# Substitutions in a nanobody against a tail assembly protein

Target, a tail assembly protein: MNTFTVNGKEYKAKAFDFNLVCDLEDMGISLEQAGKKPMSMVRAYFGLCAEKGIKFAGKEMEAHIIGGGTFDDIMSAISDEMEKSDFFRSLKKKAETEDAENQTEAK

Starting nanobody (the binder), numbered sequentially along its chain: DVQLQESGGGLVQAGGSLRLSCAASGSIDDFLLMGWWRQAPGKEREFVARIDMFGGTKLADSVKGRFTISIDSAENTLALQMNRLKPEDTAVYYCFARSASAYWGQGTQVTVSS

Backbone model:
Amino acid sequence: MNTFTVNGKEYKAKAFDFNLVCDLEDMGISLEQAGKKPMSMVRAYFGLCAEKGIKFAGKEMEAHIIGGGTFDDIMSAISDEMEKSDFFRSLKKKAETEDAENQTEAK
Amino acid sequence: DVQLQESGGGLVQAGGSLRLSCAASGSIDDFLLMGWWRQAPGKEREFVARIDMFGGTKLADSVKGRFTISIDSAENTLALQMNRLKPEDTAVYYCFARSASAYWGQGTQVTVSS
């Protein structure tokens, strides 16, 4: 079970499935450019995991950092969930172009 | 669309050092994570190091204390400083970057001789 800690509380990391991706998009997060707005990405993902709004998520993340916490735990959880996502893996295969295979594969 | 290009590989004697670099065709700041994996002949690809957009790092136990991962935003590059190299570090090293998609470089050979 993949978990992370914010402000002394443990949360279950949400899988990167179709619904989570849509929820993040509805919250204004572009996963293709999530590195451009890293605080917003973390706030949105945490809020979804905690099943709370962004006001709650922002306050808890702030208290976590002020209290000496870091982003390491939540970023590790995000990395792990993205890596094991069957949804992301399937999208990669569907993005394959039409068969452009070299007709001479072997001698 | 994003292309990653590794450089800095080569032949080095055990105990030596190498610095690998990875240049990205797009802004490196777009990625949530970047890192390095390696693959020795006849073995499975294995994790080496990663860095996130907050500067947090994780390294494999086999390289802790010897390797350092860093991002140079001004140069738009990811780097891996490899010190105290051992023959067991011989492998092709791949740059890795993640947004929604995963992007891989073509690899650079590192060979550590006795």

All structures and outcomes below were computed rather than measured.

## 1. F31L+L33I+F54G+R98F

Calculations indicated that F31L+L33I+F54G+R98F strongly disfavored complex formation relative to the starting design. No reliable pose emerged. In the starting binder, F54 in CDR2 had rested against a hydrophobic patch made of target P38, M39, V42, F71 and M75. Glycine has no side chain to cover that surface, a plausible cause, although the other substitutions could also have contributed.

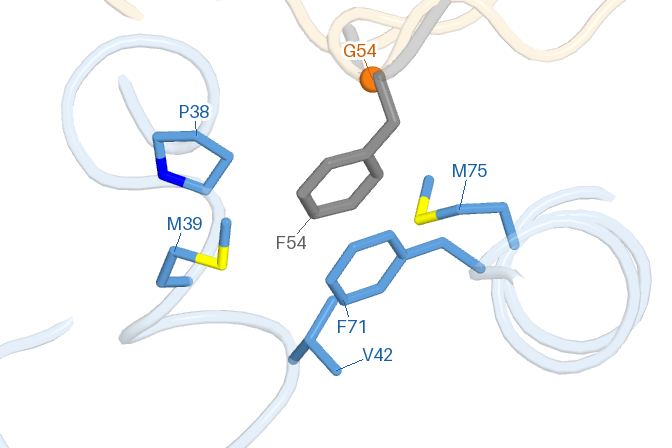
Binder F54G, overlaid on the earlier pose beside target P38, M39, V42, F71 and M75, with the old side chain gray, the new residue orange and the target blue. Throughout, dashed lines are the polar contacts of just the one model drawn; the discussion ignores those that don't recur across predictions.

## 2. S99K

The S99K candidate, built from the starting design, was predicted to bind neither more strongly nor more weakly. In CDR3, serine's hydrogen bond to target E32 became a lysine salt bridge, and binder M53 gained contact with target M41. However, binder D29 and D30 lost backbone hydrogen bonds to target K36 and G35. Gains and losses may have cancelled, and the substitution was not kept.

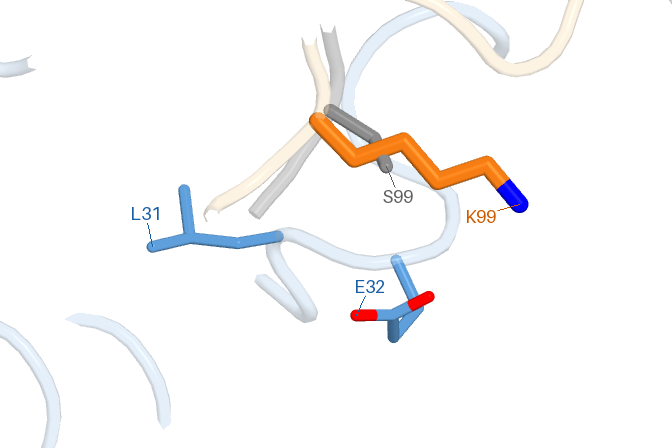
Binder S99K beside target L31 and E32.

## 3. S99D

The binder carrying S99D greatly underperformed the starting design in predicted binding. It could not be placed reliably on the target. Aspartate put a negative charge where serine had hydrogen-bonded to target E32, so repulsion was a likely explanation, consistent with lysine being tolerated there.

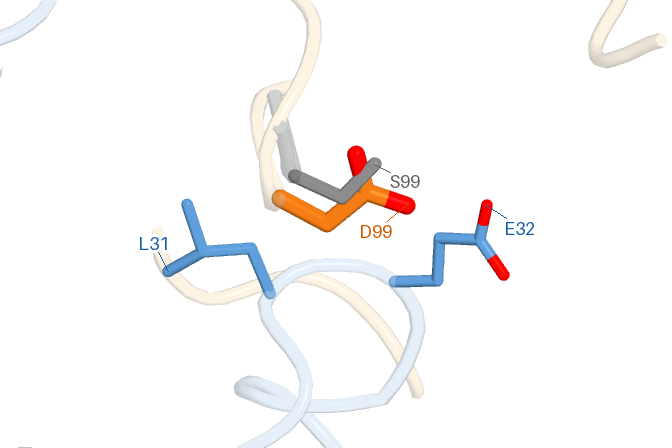
Binder S99D near target L31 and E32.

## 4. D52G+F54K

By calculation, D52G+F54K made complex formation much less favorable. No dependable pose was found. Removing binder D52 might have eased its repulsion with target D72, but also removed a side chain touching target M75. Meanwhile, lysine at 54 offered a charge to a hydrophobic patch, probably a poor exchange for phenylalanine.

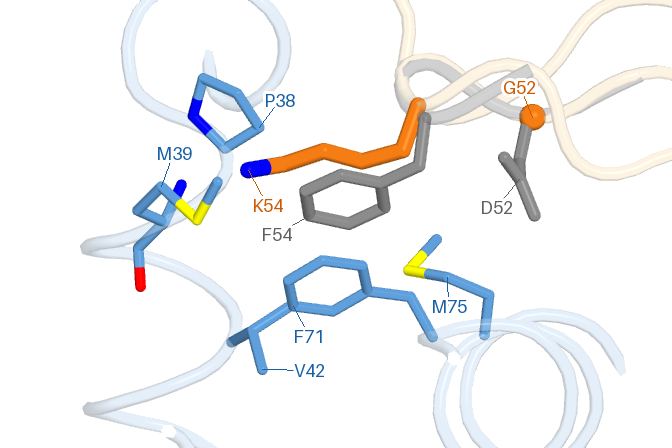
Binder F54K and D52G, overlaid on the earlier pose with target P38, M39, V42, F71 and M75.

## 5. F31L+D52W+M53F+F54I

F31L+D52W+M53F+F54I, also built from the starting design, was predicted to be the far weaker binder. Its placement was uncertain. The new side chains were all hydrophobic, so that property alone was evidently insufficient. Larger rings at binder 52 and 53 may have crowded target M75 and P38, or branched isoleucine may have fitted less well than flat F54.

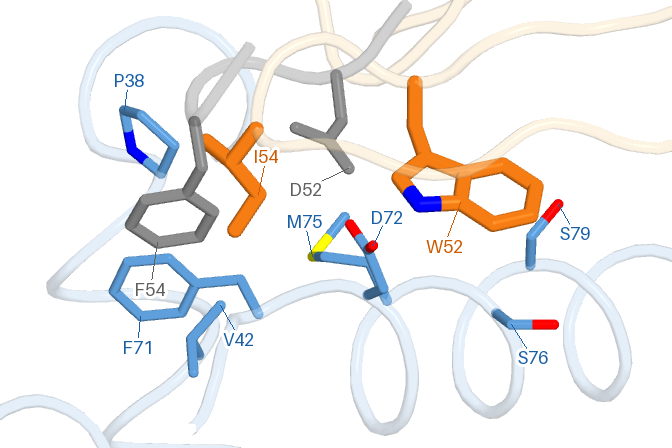
Binder F54I and D52W with target P38, V42, F71, D72, M75, S76 and S79.

## 6. S99N

With S99N, the binder outperformed the starting design in predicted binding. Where serine had bonded to target E32, asparagine hydrogen-bonded to the backbone of both L31 and E32 and lay against L31. Binder R98 also gained a hydrogen bond to the backbone of target M82. A neutral polar group apparently suited the exposed backbone of this target loop. This became the best design so far.

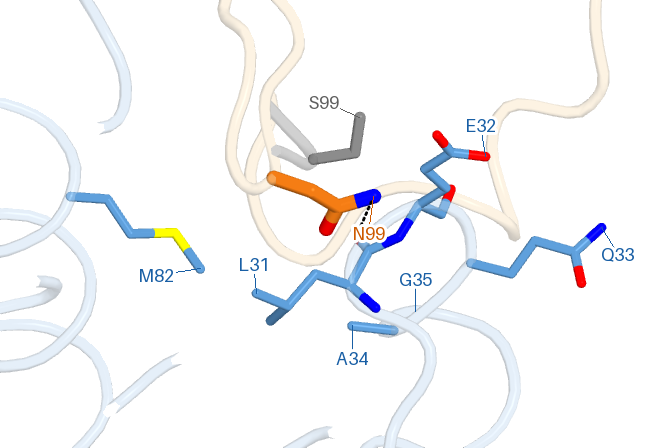
Binder S99N with target L31, E32, Q33, A34, G35 and M82.

## 7. S27A+A100L

Calculations indicated that adding S27A+A100L favored complex formation. In the N99 design, binder A100 had touched only target F88. Leucine also reached target L31 and E32 and made a backbone hydrogen bond with L31. In CDR1, A27 gave up serine's faint contact with target K36, while binder D29 and D30 lost polar bonds to target G35 and K36. The larger hydrophobic side chain probably outweighed those losses, though it was not tested alone. Both substitutions were carried forward.

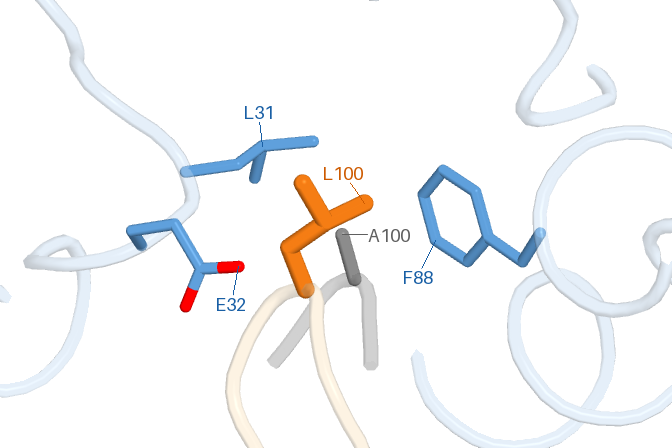
Binder A100L with target L31, E32 and F88.

## 8. D52E+S101D

The D52E+S101D candidate was predicted to bind more weakly than the best design so far. The pose shifted. Binder E52 no longer sat close to target D72, and it hydrogen-bonded to target S79 and the S76 backbone, while binder R50 lost its S79 bond and paired with target E83. In CDR3, D101 lost serine's hydrogen bond to target E32. As at position 99, an acid near E32 may have been the liability.

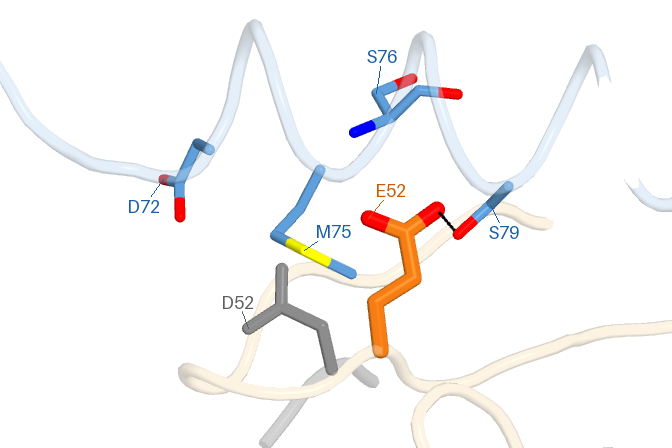
Binder D52E with target D72, M75, S76 and S79.

## 9. L33D+R50S

Carrying L33D+R50S, the binder fell far short of the best design so far in predicted binding. No credible pose remained. Binder L33 had leaned on target S79, and R50 had hydrogen-bonded to target S76 and S79 and formed a salt bridge with D80. Removing a positive charge and adding a negative one probably made a poor match for this acidic helix.

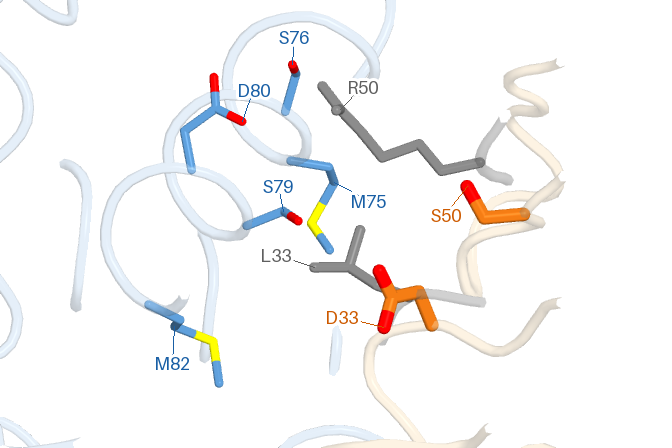
Binder R50S and L33D with target M75, S76, S79, D80 and M82.

## 10. L32A+R98L

Calculations indicated that L32A+R98L heavily disfavored complex formation. The binder had no reliable placement. Its L32 had contacted target A34, G35, M41 and M75, and its R98 had lain against target M82. Alanine may have left a gap on this largely nonpolar surface, but its effect could not be separated from that of R98L.

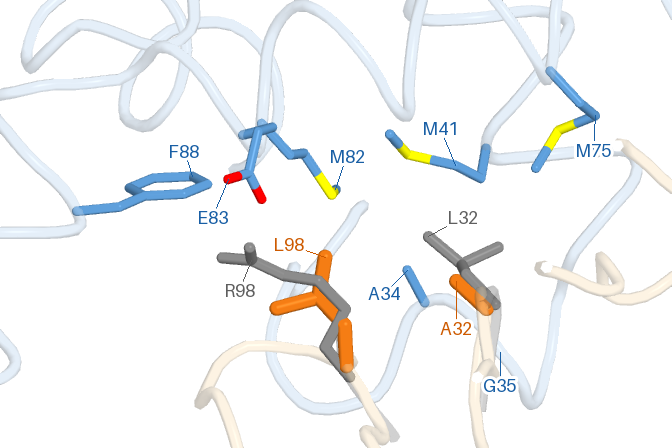
Binder L32A and R98L, overlaid on the earlier pose with target A34, G35, M41, M75, M82, E83 and F88.

## 11. L32G+L100Y

Built from the best design so far, L32G+L100Y was expected to be the much weaker binder. It adopted a different pose, with binder Y100 against target L48, E51 and K52, and binder G32 only grazing the target. Both leucines' former contacts were gone. Glycine probably supplied too little bulk, and tyrosine may have been too large or polar for the site beside target L31.

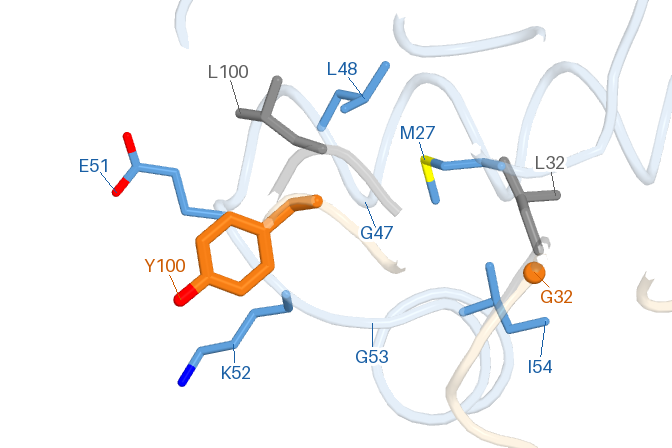
Binder L100Y and L32G, with the old binder overlaid on the new pose, near target M27, G47, L48, E51, K52, G53 and I54.

## 12. A27D+L32V+R98F+S101R

The binder with A27D+L32V+R98F+S101R surpassed the best design so far in predicted binding. In a shifted pose, binder D27 formed a salt bridge with target K36, and R101 replaced serine's hydrogen bond to target E32 with a salt bridge. Binder F98 kept arginine's contact with target M82 and added F88. The smaller V32 touched target A34 and M82, and binder D29 and D30 regained their backbone hydrogen bonds.

Complementary charges and aromatic packing plausibly both helped, though no substitution was isolated. All four were kept, including R98F, which had been part of the first candidate: a group's outcome need not reflect each member.

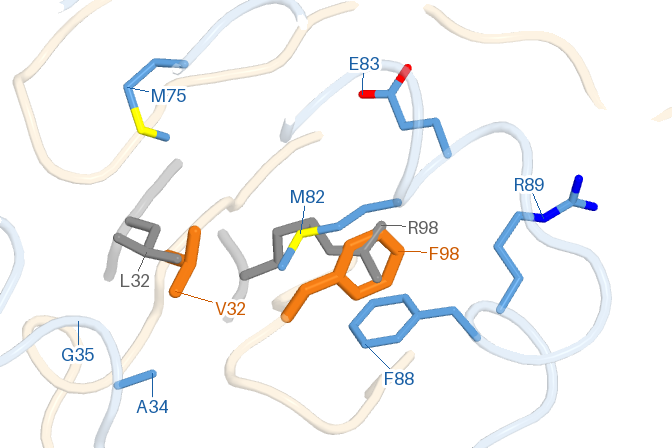
Binder L32V and R98F with target A34, G35, M75, M82, E83, F88 and R89.

## 13. I28V+N99S

By calculation, I28V+N99S further favored complex formation. Neither side chain at binder 28 made lasting target contact. The restored S99 hydrogen-bonded to the backbone of target L31, Q33 and A34, where N99 had by then bonded only to that of E32. Binder V32 also reached target M41. Asparagine had been preferred earlier, so the best residue at 99 may have depended on its changed neighbors, although an indirect effect of V28 remained possible. Both were carried forward.

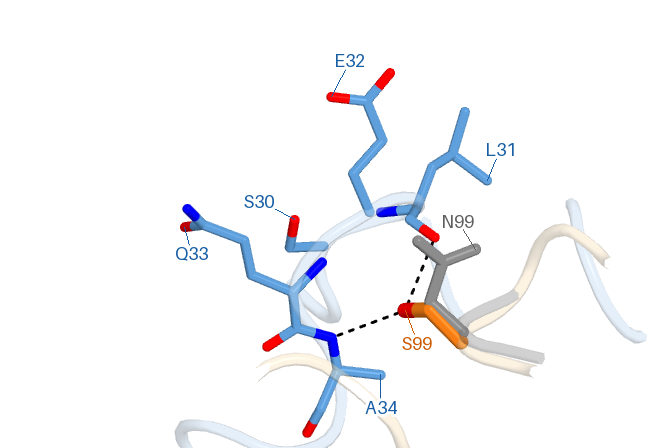
Binder N99S with target S30, L31, E32, Q33 and A34.

## 14. F98R+R101S

The F98R+R101S candidate was predicted to bind far more weakly than the best design so far. Binder F98 had spanned target M82, E83 and F88, whereas arginine retained only M82. Binder S101 scarcely reached target E32, losing the salt bridge and the backbone bond with target L31. Binder V32 also lost target A34 and M41. This double reversion supported the value of F98 and R101 as a pair, without ranking them.

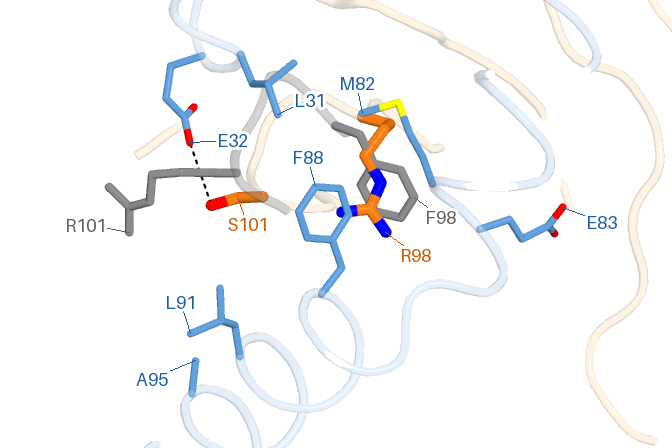
Binder F98R and R101S with target L31, E32, M82, E83, F88, L91 and A95.

## 15. F31Y

With F31Y, the binder underperformed the best design so far in predicted binding. Either ring at this CDR1 position only brushed target G35, and binder D29 lost its packing against target K36. The added hydroxyl may have disturbed the loop, but the contacts did not clearly explain the result.

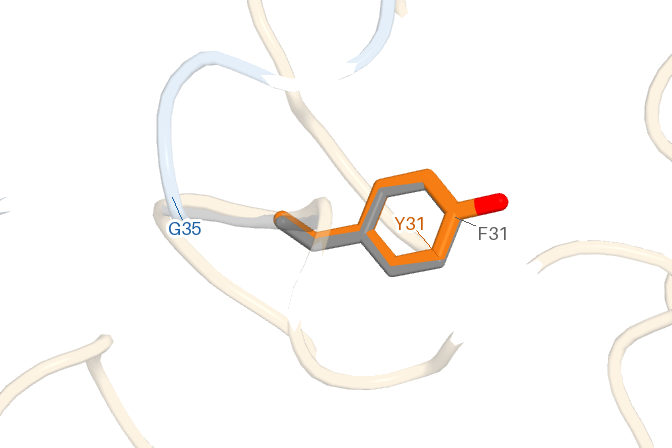
Binder F31Y beside target G35.

## 16. V32L+F98Q

Calculations indicated that V32L+F98Q strongly disfavored complex formation. Binder L32 touched the same target residues as valine: A34, M41 and M82. Binder Q98 still reached target M82 and F88 but lost E83, as did binder L33 and F47. Replacing an aromatic ring with a polar amide on a hydrophobic surface was the likelier cause, though leucine's extra bulk could have contributed.

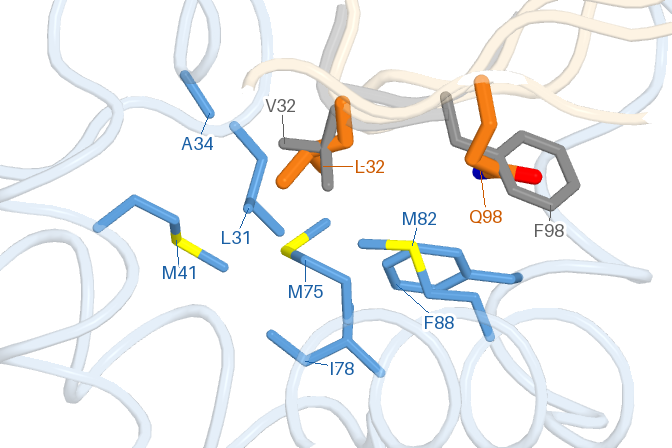
Binder V32L and F98Q with target L31, A34, M41, M75, I78, M82 and F88.

## What the predictions favored

Candidate 13 was the best overall, with a confidently modelled interface and far better predicted binding than the start. It carried S27D+I28V+L32V+R98F+A100L+S101R.

Final sequence: DVQLQESGGGLVQAGGSLRLSCAASGDVDDFVLMGWWRQAPGKEREFVARIDMFGGTKLADSVKGRFTISIDSAENTLALQMNRLKPEDTAVYYCFAFSLRAYWGQGTQVTVSS

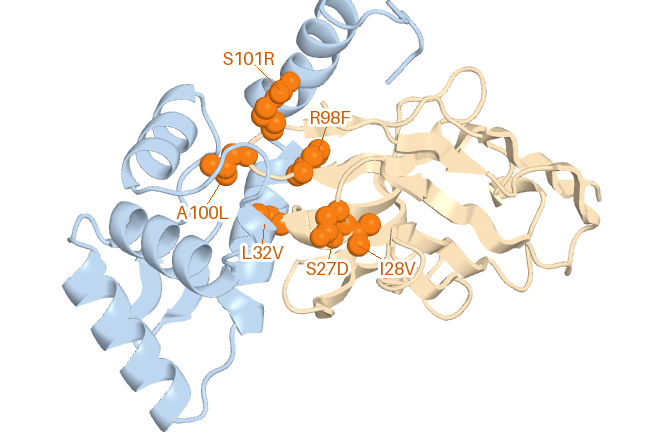
The final complex, with the target pale blue, the binder pale orange and side chains differing from the start as orange spheres.

The predictions favored a hydrophobic center, though most evidence came from combined substitutions. Binder F54 covered target P38, V42, F71 and M75, and F98 covered target M82 and F88. Medium aliphatic side chains suited the other central positions: binder V32 against target A34, M41 and M82, and L100 against target V21, L24, I29, L31, A34 and M41.

Around that center, they favored complementary charges: binder D27 and D30 for target K36, binder R101 for target E32, and binder R50 and K58 for the helix carrying target D80 and E83. Position 99 did best with a small, neutral hydrogen-bonding side chain facing the target's loop backbone.

They disfavored aspartate at binder 99 and tyrosine at 31, each tested alone. Combined substitutions also argued against acids at 33 or 101, removing R50, shrinking 32 to alanine or glycine, tyrosine at 100, and giving up the aromatic rings at 54 and 98.